Side-chain substitutions in a minibinder against a DUF3846 protein

The target was a bacterial DUF3846 domain-containing protein, and the sequence used may represent one domain of it. Its binding site lay mainly on strands near the C-terminus, a largely hydrophobic surface bordered by charged residues.

Target sequence: MRVLVVEPERRPEVREIDDSLKVMQEIVGGLIQPIYPFDDPVALVCNDEGKLMNLPANRGLRDKDGQFYDIVSGTFFLCGAPADSDHFTSLTPEQIEQYQERFCTPEMFWGMDGRIVCLPLEVD

Starting binder, a helical miniprotein of 91 residues: SLSPREKIEEAKEIVIRELGKVFPELAEEAQDFLEFVAEALLEEEDVEFTMEDLLEIFFQAIEIVANNPPEEYRELFLEYLKEFLAEKRAR

Backbone model:
Amino acid sequence: MRVLVVEPERRPEVREIDDSLKVMQEIVGGLIQPIYPFDDPVALVCNDEGKLMNLPANRGLRDKDGQFYDIVSGTFFLCGAPADSDHFTSLTPEQIEQYQERFCTPEMFWGMDGRIVCLPLEVD
Amino acid sequence: SLSPREKIEEAKEIVIRELGKVFPELAEEAQDFLEFVAEALLEEEDVEFTMEDLLEIFFQAIEIVANNPPEEYRELFLEYLKEFLAEKRAR
């Protein structure tokens, strides 16, 4: 199964993985939590307890107005999740290109006065 | 590639811009102090700062502004910078 792995402070990486719960859990470092933040049939699979385990902030999820509504903690991966399937699937080549571009810039997060400031780690 | 001055100015601009989206008054209040910070970083000719270093340093300067009276800003920052540089050189 072809997926896109996103680690904190790193560019996305295309990886071929076994379609197994064990491999998925090894990637995220614990129990998996699939979420569906996209209009496309793509799942974001992250650690179910990432925030409770103090895993490093990785990427922000933004609405159409550019406002944060969530921050994904720890390593996550993207895979296909078509509506007519009860299994995750490979990403298409088009999905890989789209989501590599979307997540290509690592982000740093700073908490201040109960709010969060996101800083793009751009340049080189 | 950016010159050291250009990289420092870009990091400062990123911090002010992104801070301004969340804390616009603090971003405005901090601008003059961040100019002092930028000049202090330029004086460190023997140190090559990464963009990550600069973003961290500028955001620490913001925390100084947010939590302290203005007369303490420079002393607190210079003490922080001294410790930052010592840790970076030890690596």

All structures and binding outcomes here were predicted by computer, and none was measured.

The target's Met108, Trp110, Met112, Val117, Leu119, Pro120 and Leu121 formed the hydrophobic surface, with Glu9, Asp113, Arg115 and Glu122 around it. The binder met this site with Ile14, Val15, Glu18 and Val22 in helix 1, Phe23 in the following loop, Leu26 in helix 2, and one face of helix 3 from Glu52 to Glu63. Each mutant was compared with the working design, meaning the best sequence up to that point, initially the starting binder.

The first mutant, Glu18Val with Glu56Asn, was a far poorer predicted binder and was set aside. The binder's Glu18 had rested against target Leu119 and Pro120, and its Glu56 against target Trp110, whereas the mutant could not be placed reliably on the target. Glutamate has two methylene groups that can pack against nonpolar neighbours, so the shorter replacements may have lacked the reach, although their effects could not be separated.

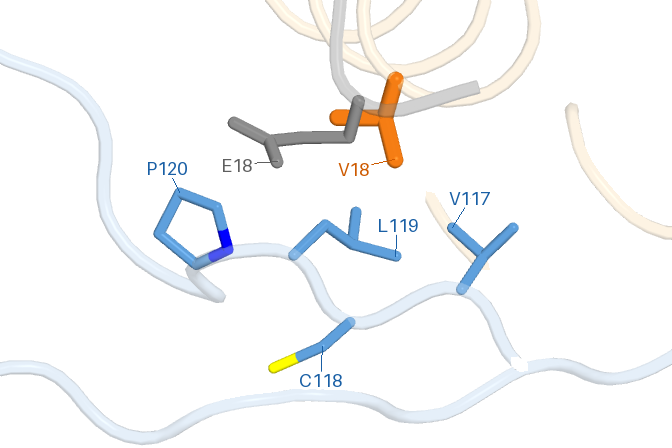
Glu18Val beside target Val117, Cys118, Leu119 and Pro120, with the old side chain in gray, the new one in orange and target residues in blue. The close-ups each come from a single predicted structure, whose polar contacts are dashed; the discussion ignores those that don't recur across predictions.

Arg17Trp, in helix 1, brought a large predicted loss. The arginine had only grazed target Pro120, yet with tryptophan no dependable binding arrangement emerged. So slight a contact did not explain the size of the effect.

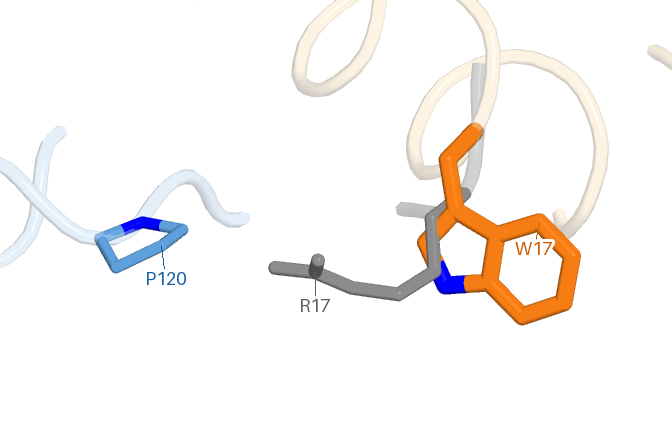
Arg17Trp near target Pro120.

Phe59Met was predicted to bind better and became the working design. From helix 3, phenylalanine had touched target Trp110, Met112 and Val117, while methionine lay against Trp110 and Leu119. A flexible hydrophobic chain may have fitted this part of the strands more comfortably than a rigid ring.

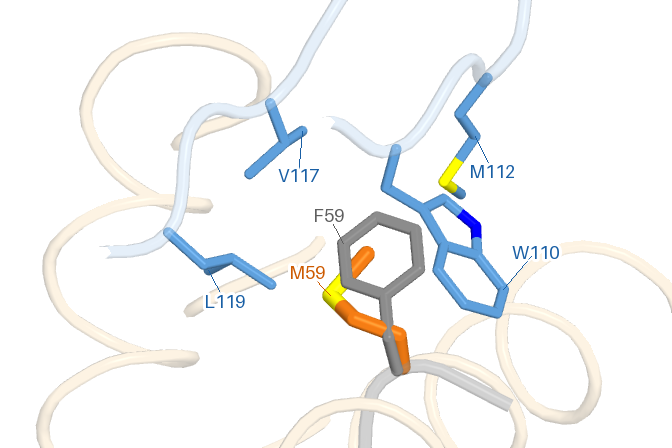
Phe59Met among target Trp110, Met112, Val117 and Leu119.

Combining Glu18Lys with Leu55Ala gave a much poorer predicted binder. In the working design, Glu18 lay along target Cys118, Leu119 and Pro120, and Leu55 of helix 3 sat among target Met108, Leu119 and Leu121. The mutant had no trustworthy bound structure. Either the charge reversal or the removal of most of a hydrophobic side chain could have been responsible.

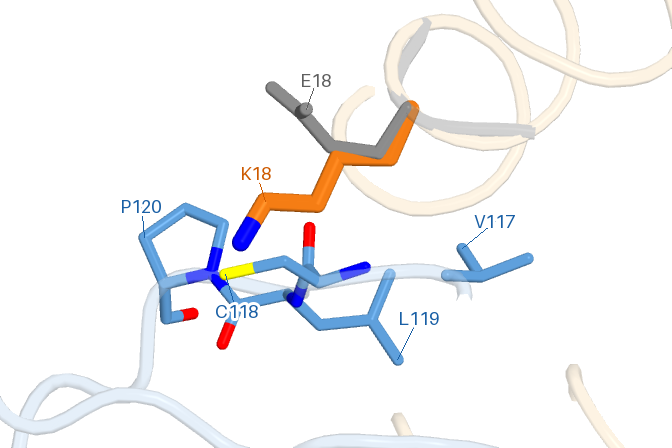
Glu18Lys, with the mutant laid onto the earlier design's pose, beside target Val117, Cys118, Leu119 and Pro120.

Arg17Thr with Glu18Asp was predicted to bind far worse. The binder adopted a different pose, in which Thr17 had no consistent partner and Asp18 hydrogen-bonded to target Trp110 and touched Met112, instead of the Cys118 to Pro120 stretch. Aspartate kept the charge of glutamate, so charge at position 18 was apparently not enough to hold the original arrangement, at least with Arg17 also replaced.

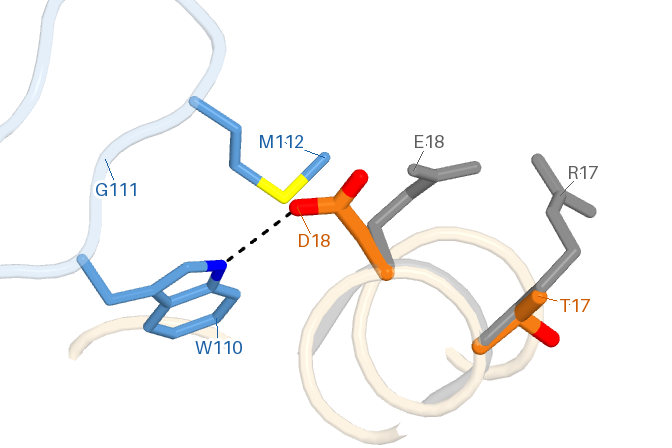
Glu18Asp and Arg17Thr, with the old binder laid onto the new pose, near target Trp110, Gly111 and Met112.

Met59Val with Glu63Tyr produced a predicted loss. Valine kept methionine's contact with target Trp110 but not with Leu119. Tyrosine, like the glutamate before it, hydrogen-bonded to target Trp110 and packed against Trp110 and Met112, and it added a hydrogen bond to the Gly111 backbone. Elsewhere, the binder's Val15 and Leu19 gained contacts while its Glu56 and Ile62 lost theirs. The extra hydrogen bond may have failed to offset poorer packing along helix 3.

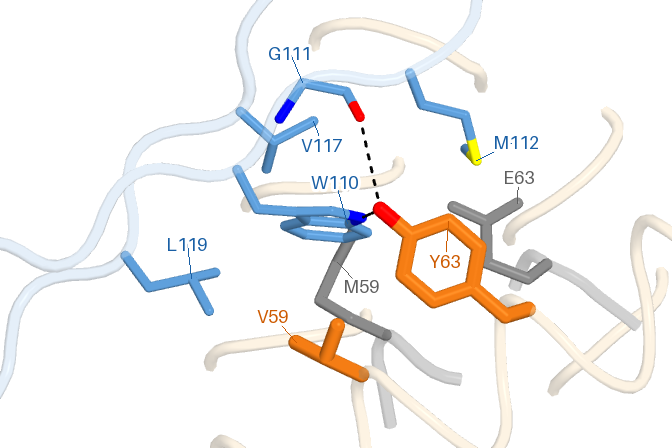
Glu63Tyr and Met59Val with target Trp110, Gly111, Met112, Val117 and Leu119.

In the binder's loop, Phe23Leu caused a large predicted loss. Leucine still touched target Met112, Asp113 and Arg115, but neither it nor the neighbouring binder residue Val22 reached Val117 any longer. The broad aromatic ring probably helped seat the end of helix 1 in a way that a smaller, branched side chain could not.

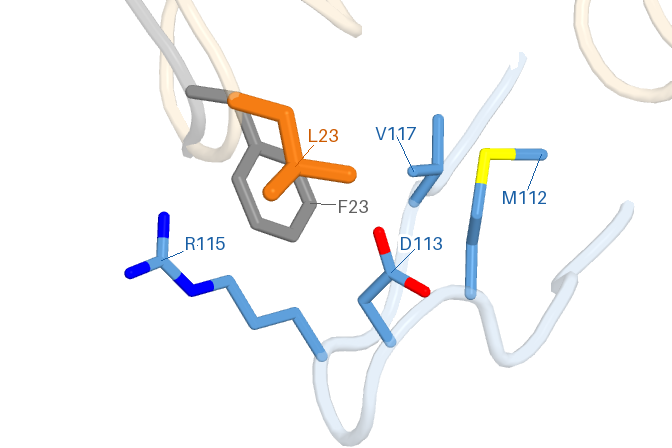
Phe23Leu beside target Met112, Asp113, Arg115 and Val117.

Glu52Lys yielded a predicted gain and joined Met59 in the working design. The helix 3 glutamate had placed its negative charge close to target Glu9, whereas lysine packed against that residue and formed a salt bridge with it. Turning repulsion into attraction was the likely reason.

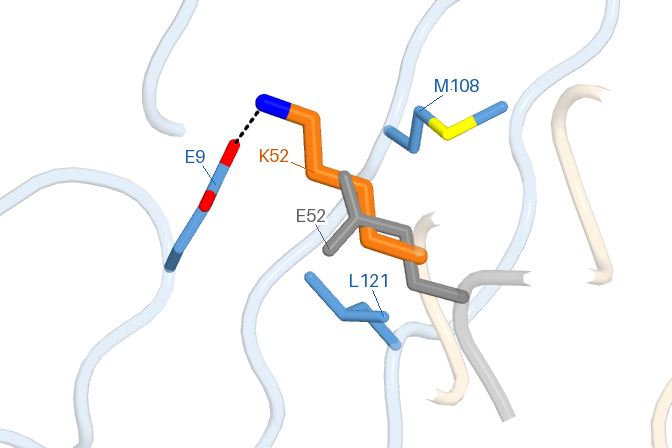
Glu52Lys with target Glu9, Met108 and Leu121.

The Leu55Trp mutant was predicted to bind much worse. Tryptophan retained target Leu119 and Leu121, gave up Met108, and reached Trp110 and Pro120, hydrogen-bonding to the latter's backbone. Meanwhile the binder's Ile14, Glu18 and Glu56 lost contact with target Leu119, Pro120 and Trp110, respectively. The bulky ring seemed to win its contacts at the expense of the surrounding interface.

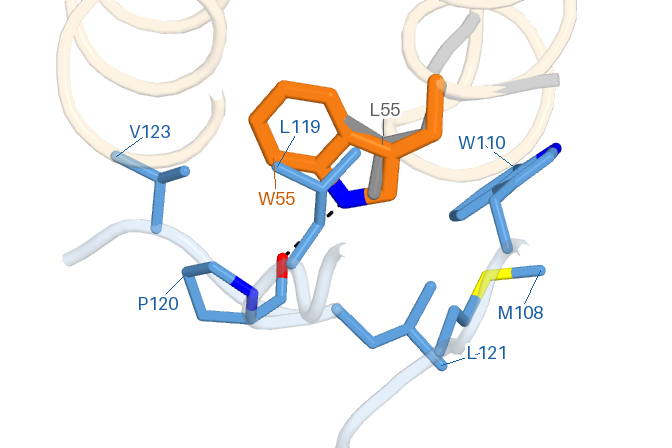
Leu55Trp among target Met108, Trp110, Leu119, Pro120, Leu121 and Val123.

Glu10Arg with Ile62Ala made a better predicted binder, and both substitutions were carried forward. In helix 1, Glu10 had scarcely met target Glu122, but arginine formed a salt bridge with it. In helix 3, alanine gave up most of isoleucine's contact with target Met112. The binder's Leu26 now packed against Met112, and its Ile14 against Glu122. The new charge pair was a plausible cause, but neither substitution was tested alone.

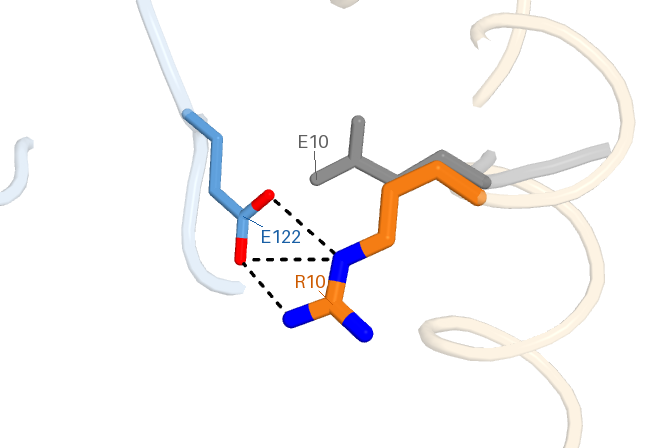
Glu10Arg near target Glu122.

Glu56Leu left predicted binding about the same and was not kept. Leucine lay against target Met108 and Trp110 just as glutamate had, while the binder's Lys52 gained a contact with Met108 and its Ile14 lost one with Leu119. This suggested that position 56 did not need its charge.

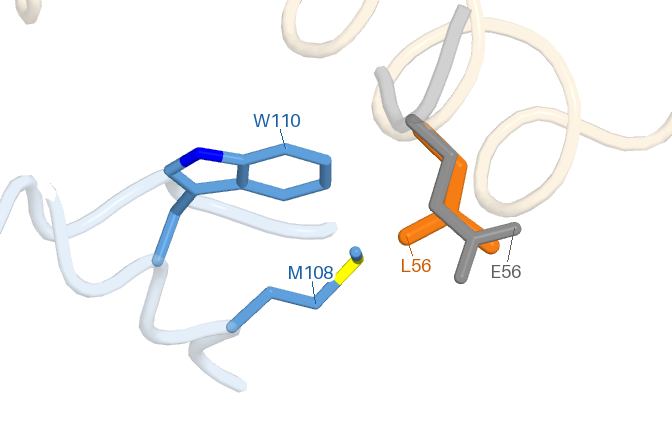
Glu56Leu beside target Met108 and Trp110.

A predicted loss followed from Glu18Leu with Phe23Tyr. Leu18 touched target Val117 and Leu119, leaving Cys118 and Pro120. Tyr23 added a hydrogen bond to the backbone of target Met112 but no longer met Val117. The binder's Val22 also lost its packing against Val117 and its backbone hydrogen bond to Arg115, and Leu19 replaced Leu26 against target Met112. The end of helix 1 may have shifted, though this mutant alone could not show which substitution was to blame.

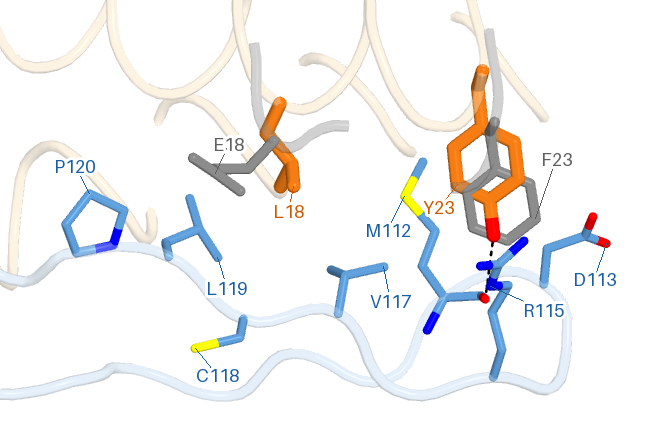
Phe23Tyr and Glu18Leu with target Met112, Asp113, Arg115 and Val117 through Pro120.

Met51Leu with Leu55His, both in helix 3, was a poorer predicted binder. Met51 had packed against target Leu121, whereas leucine only brushed Leu121, Glu122 and Val123. His55 kept the same target partners as Leu55, although the binder's Ile14 lost Leu119. A polar ring may have been ill suited to those hydrophobic neighbours, and the looser contact at position 51 could also have contributed.

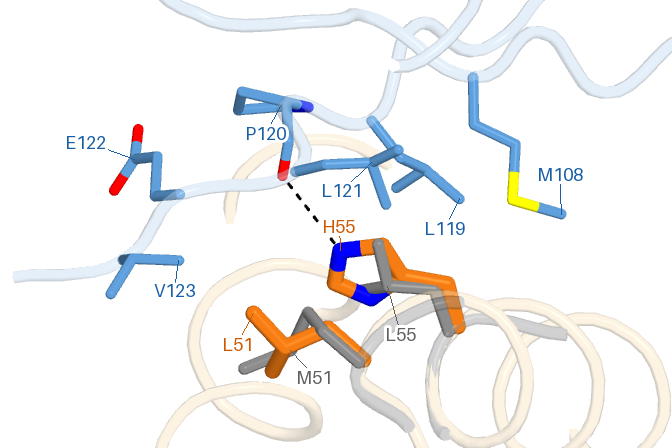
Leu55His and Met51Leu with target Met108 and Leu119 through Val123.

With Leu19Val, predicted binding was essentially unchanged, and the working design kept its leucine. This helix 1 residue had only skimmed target Met112 and Val117, and valine skimmed Val117 alone, so there was probably little to lose.

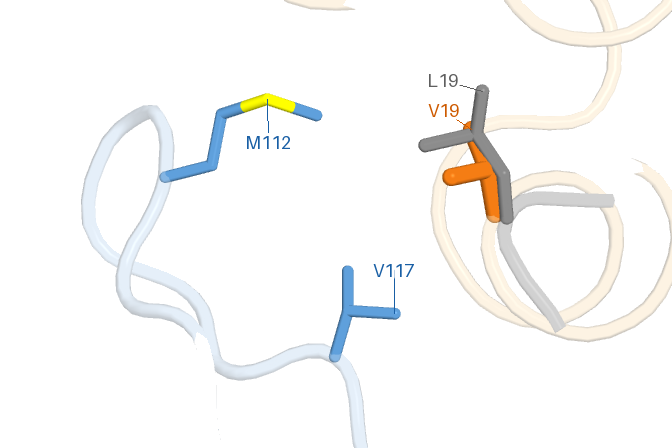
Leu19Val near target Met112 and Val117.

Ile14His with Leu26Trp led to a large predicted loss. Isoleucine had spanned target Leu119, Pro120 and Glu122, while histidine touched only Pro120 and hydrogen-bonded to its backbone. Trp26 packed against target Met112 as leucine had, and the binder's Met51 lost Leu121. Reduced hydrophobic coverage at position 14 was one possible cause, and added bulk at position 26 another.

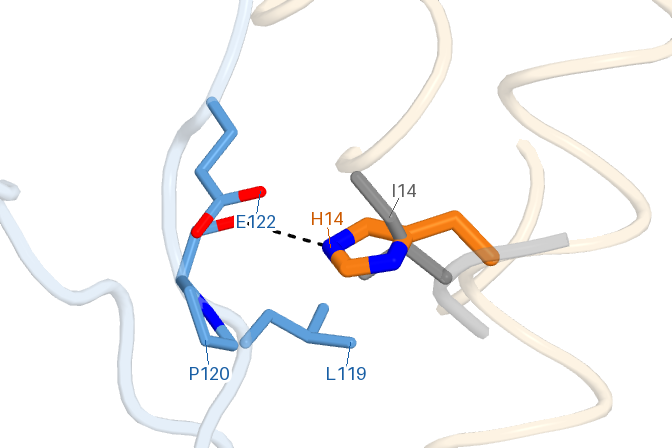
Ile14His beside target Leu119, Pro120 and Glu122.

Phe23Tyr on its own was predicted to bind about as well as the working design and was not adopted. Tyrosine stayed against target Met112 and Arg115, and traded packing against Asp113 and Val117 for hydrogen bonds to the backbones of Met112 and Asp113. The binder's Val22 kept its contacts, unlike in the Phe23Leu mutant, so either aromatic ring seemed able to support this corner. The result also pointed to Glu18Leu, alone or in combination with tyrosine, as the source of that earlier pair's predicted loss.

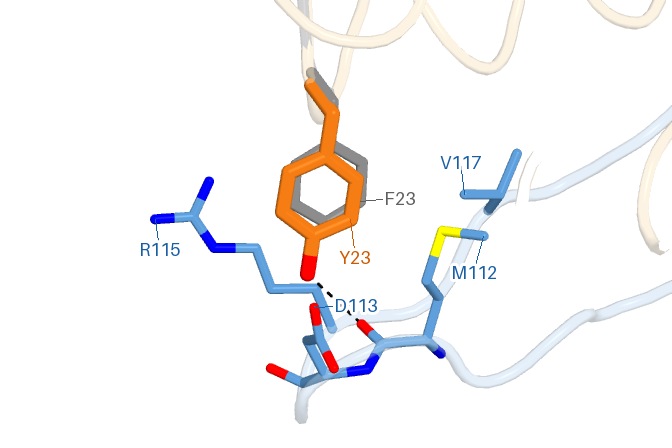
Phe23Tyr with target Met112, Asp113, Arg115 and Val117.

Glu13Arg made no appreciable difference to predicted binding and was left out. Neither side chain at this helix 1 position made lasting contact with the target, which probably explained why a charge reversal was tolerated, even though the binder's Ile14 lost contact with target Leu119.

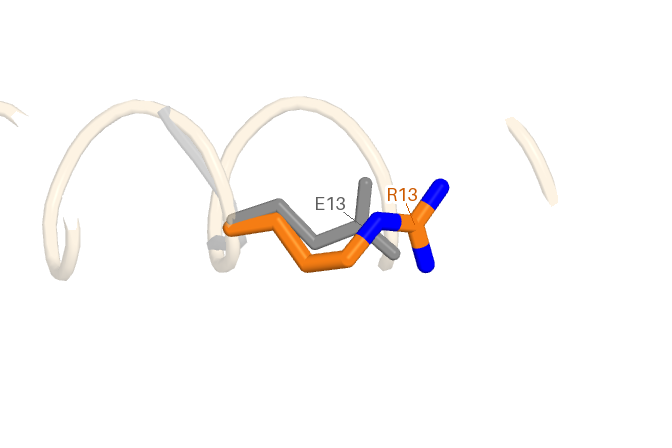
Glu13Arg, with no target residue close enough to be drawn.

The best design overall carried Glu10Arg, Glu52Lys, Phe59Met and Ile62Ala. It was a far better predicted binder than the starting sequence, and its interface was modelled with confidence.

Final sequence: SLSPREKIERAKEIVIRELGKVFPELAEEAQDFLEFVAEALLEEEDVEFTMKDLLEIFMQAAEIVANNPPEEYRELFLEYLKEFLAEKRAR

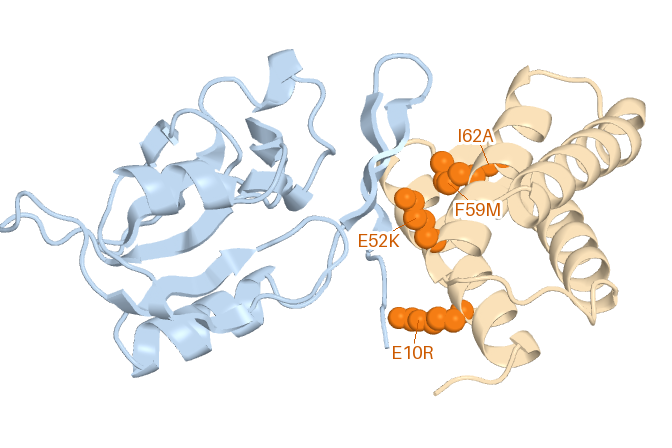
The final complex, with the target in pale blue, the binder in pale orange and the side chains that differ from the start as orange spheres.

At the centre of the site, the predictions favored medium-sized hydrophobic side chains on the binder: Leu55 against target Met108, Leu119 and Leu121, and a flexible Met59 against Trp110, Val117 and Leu119. The binder's Met51, Glu56 and Glu63 flanked this pair, with leucine equally acceptable at position 56. Along helix 1 the predictions favored keeping Ile14 and Glu18 over target Leu119 and Pro120, although that evidence came from paired substitutions. Near target Met112 and Arg115 they favored an aromatic ring at position 23, supported by Val22 and Leu26.

At the rim, the predictions favored positive charges facing the target's glutamates, namely Lys52 opposite Glu9 and, less certainly, Arg10 opposite Glu122. They argued against tryptophan at binder positions 17 and 55 and leucine at 23, and, in paired substitutions, against replacing Glu18 or making position 55 small or polar. Overall, they favored matching the rim charges while preserving the central packing, and did not reward new hydrogen bonds made at that packing's expense.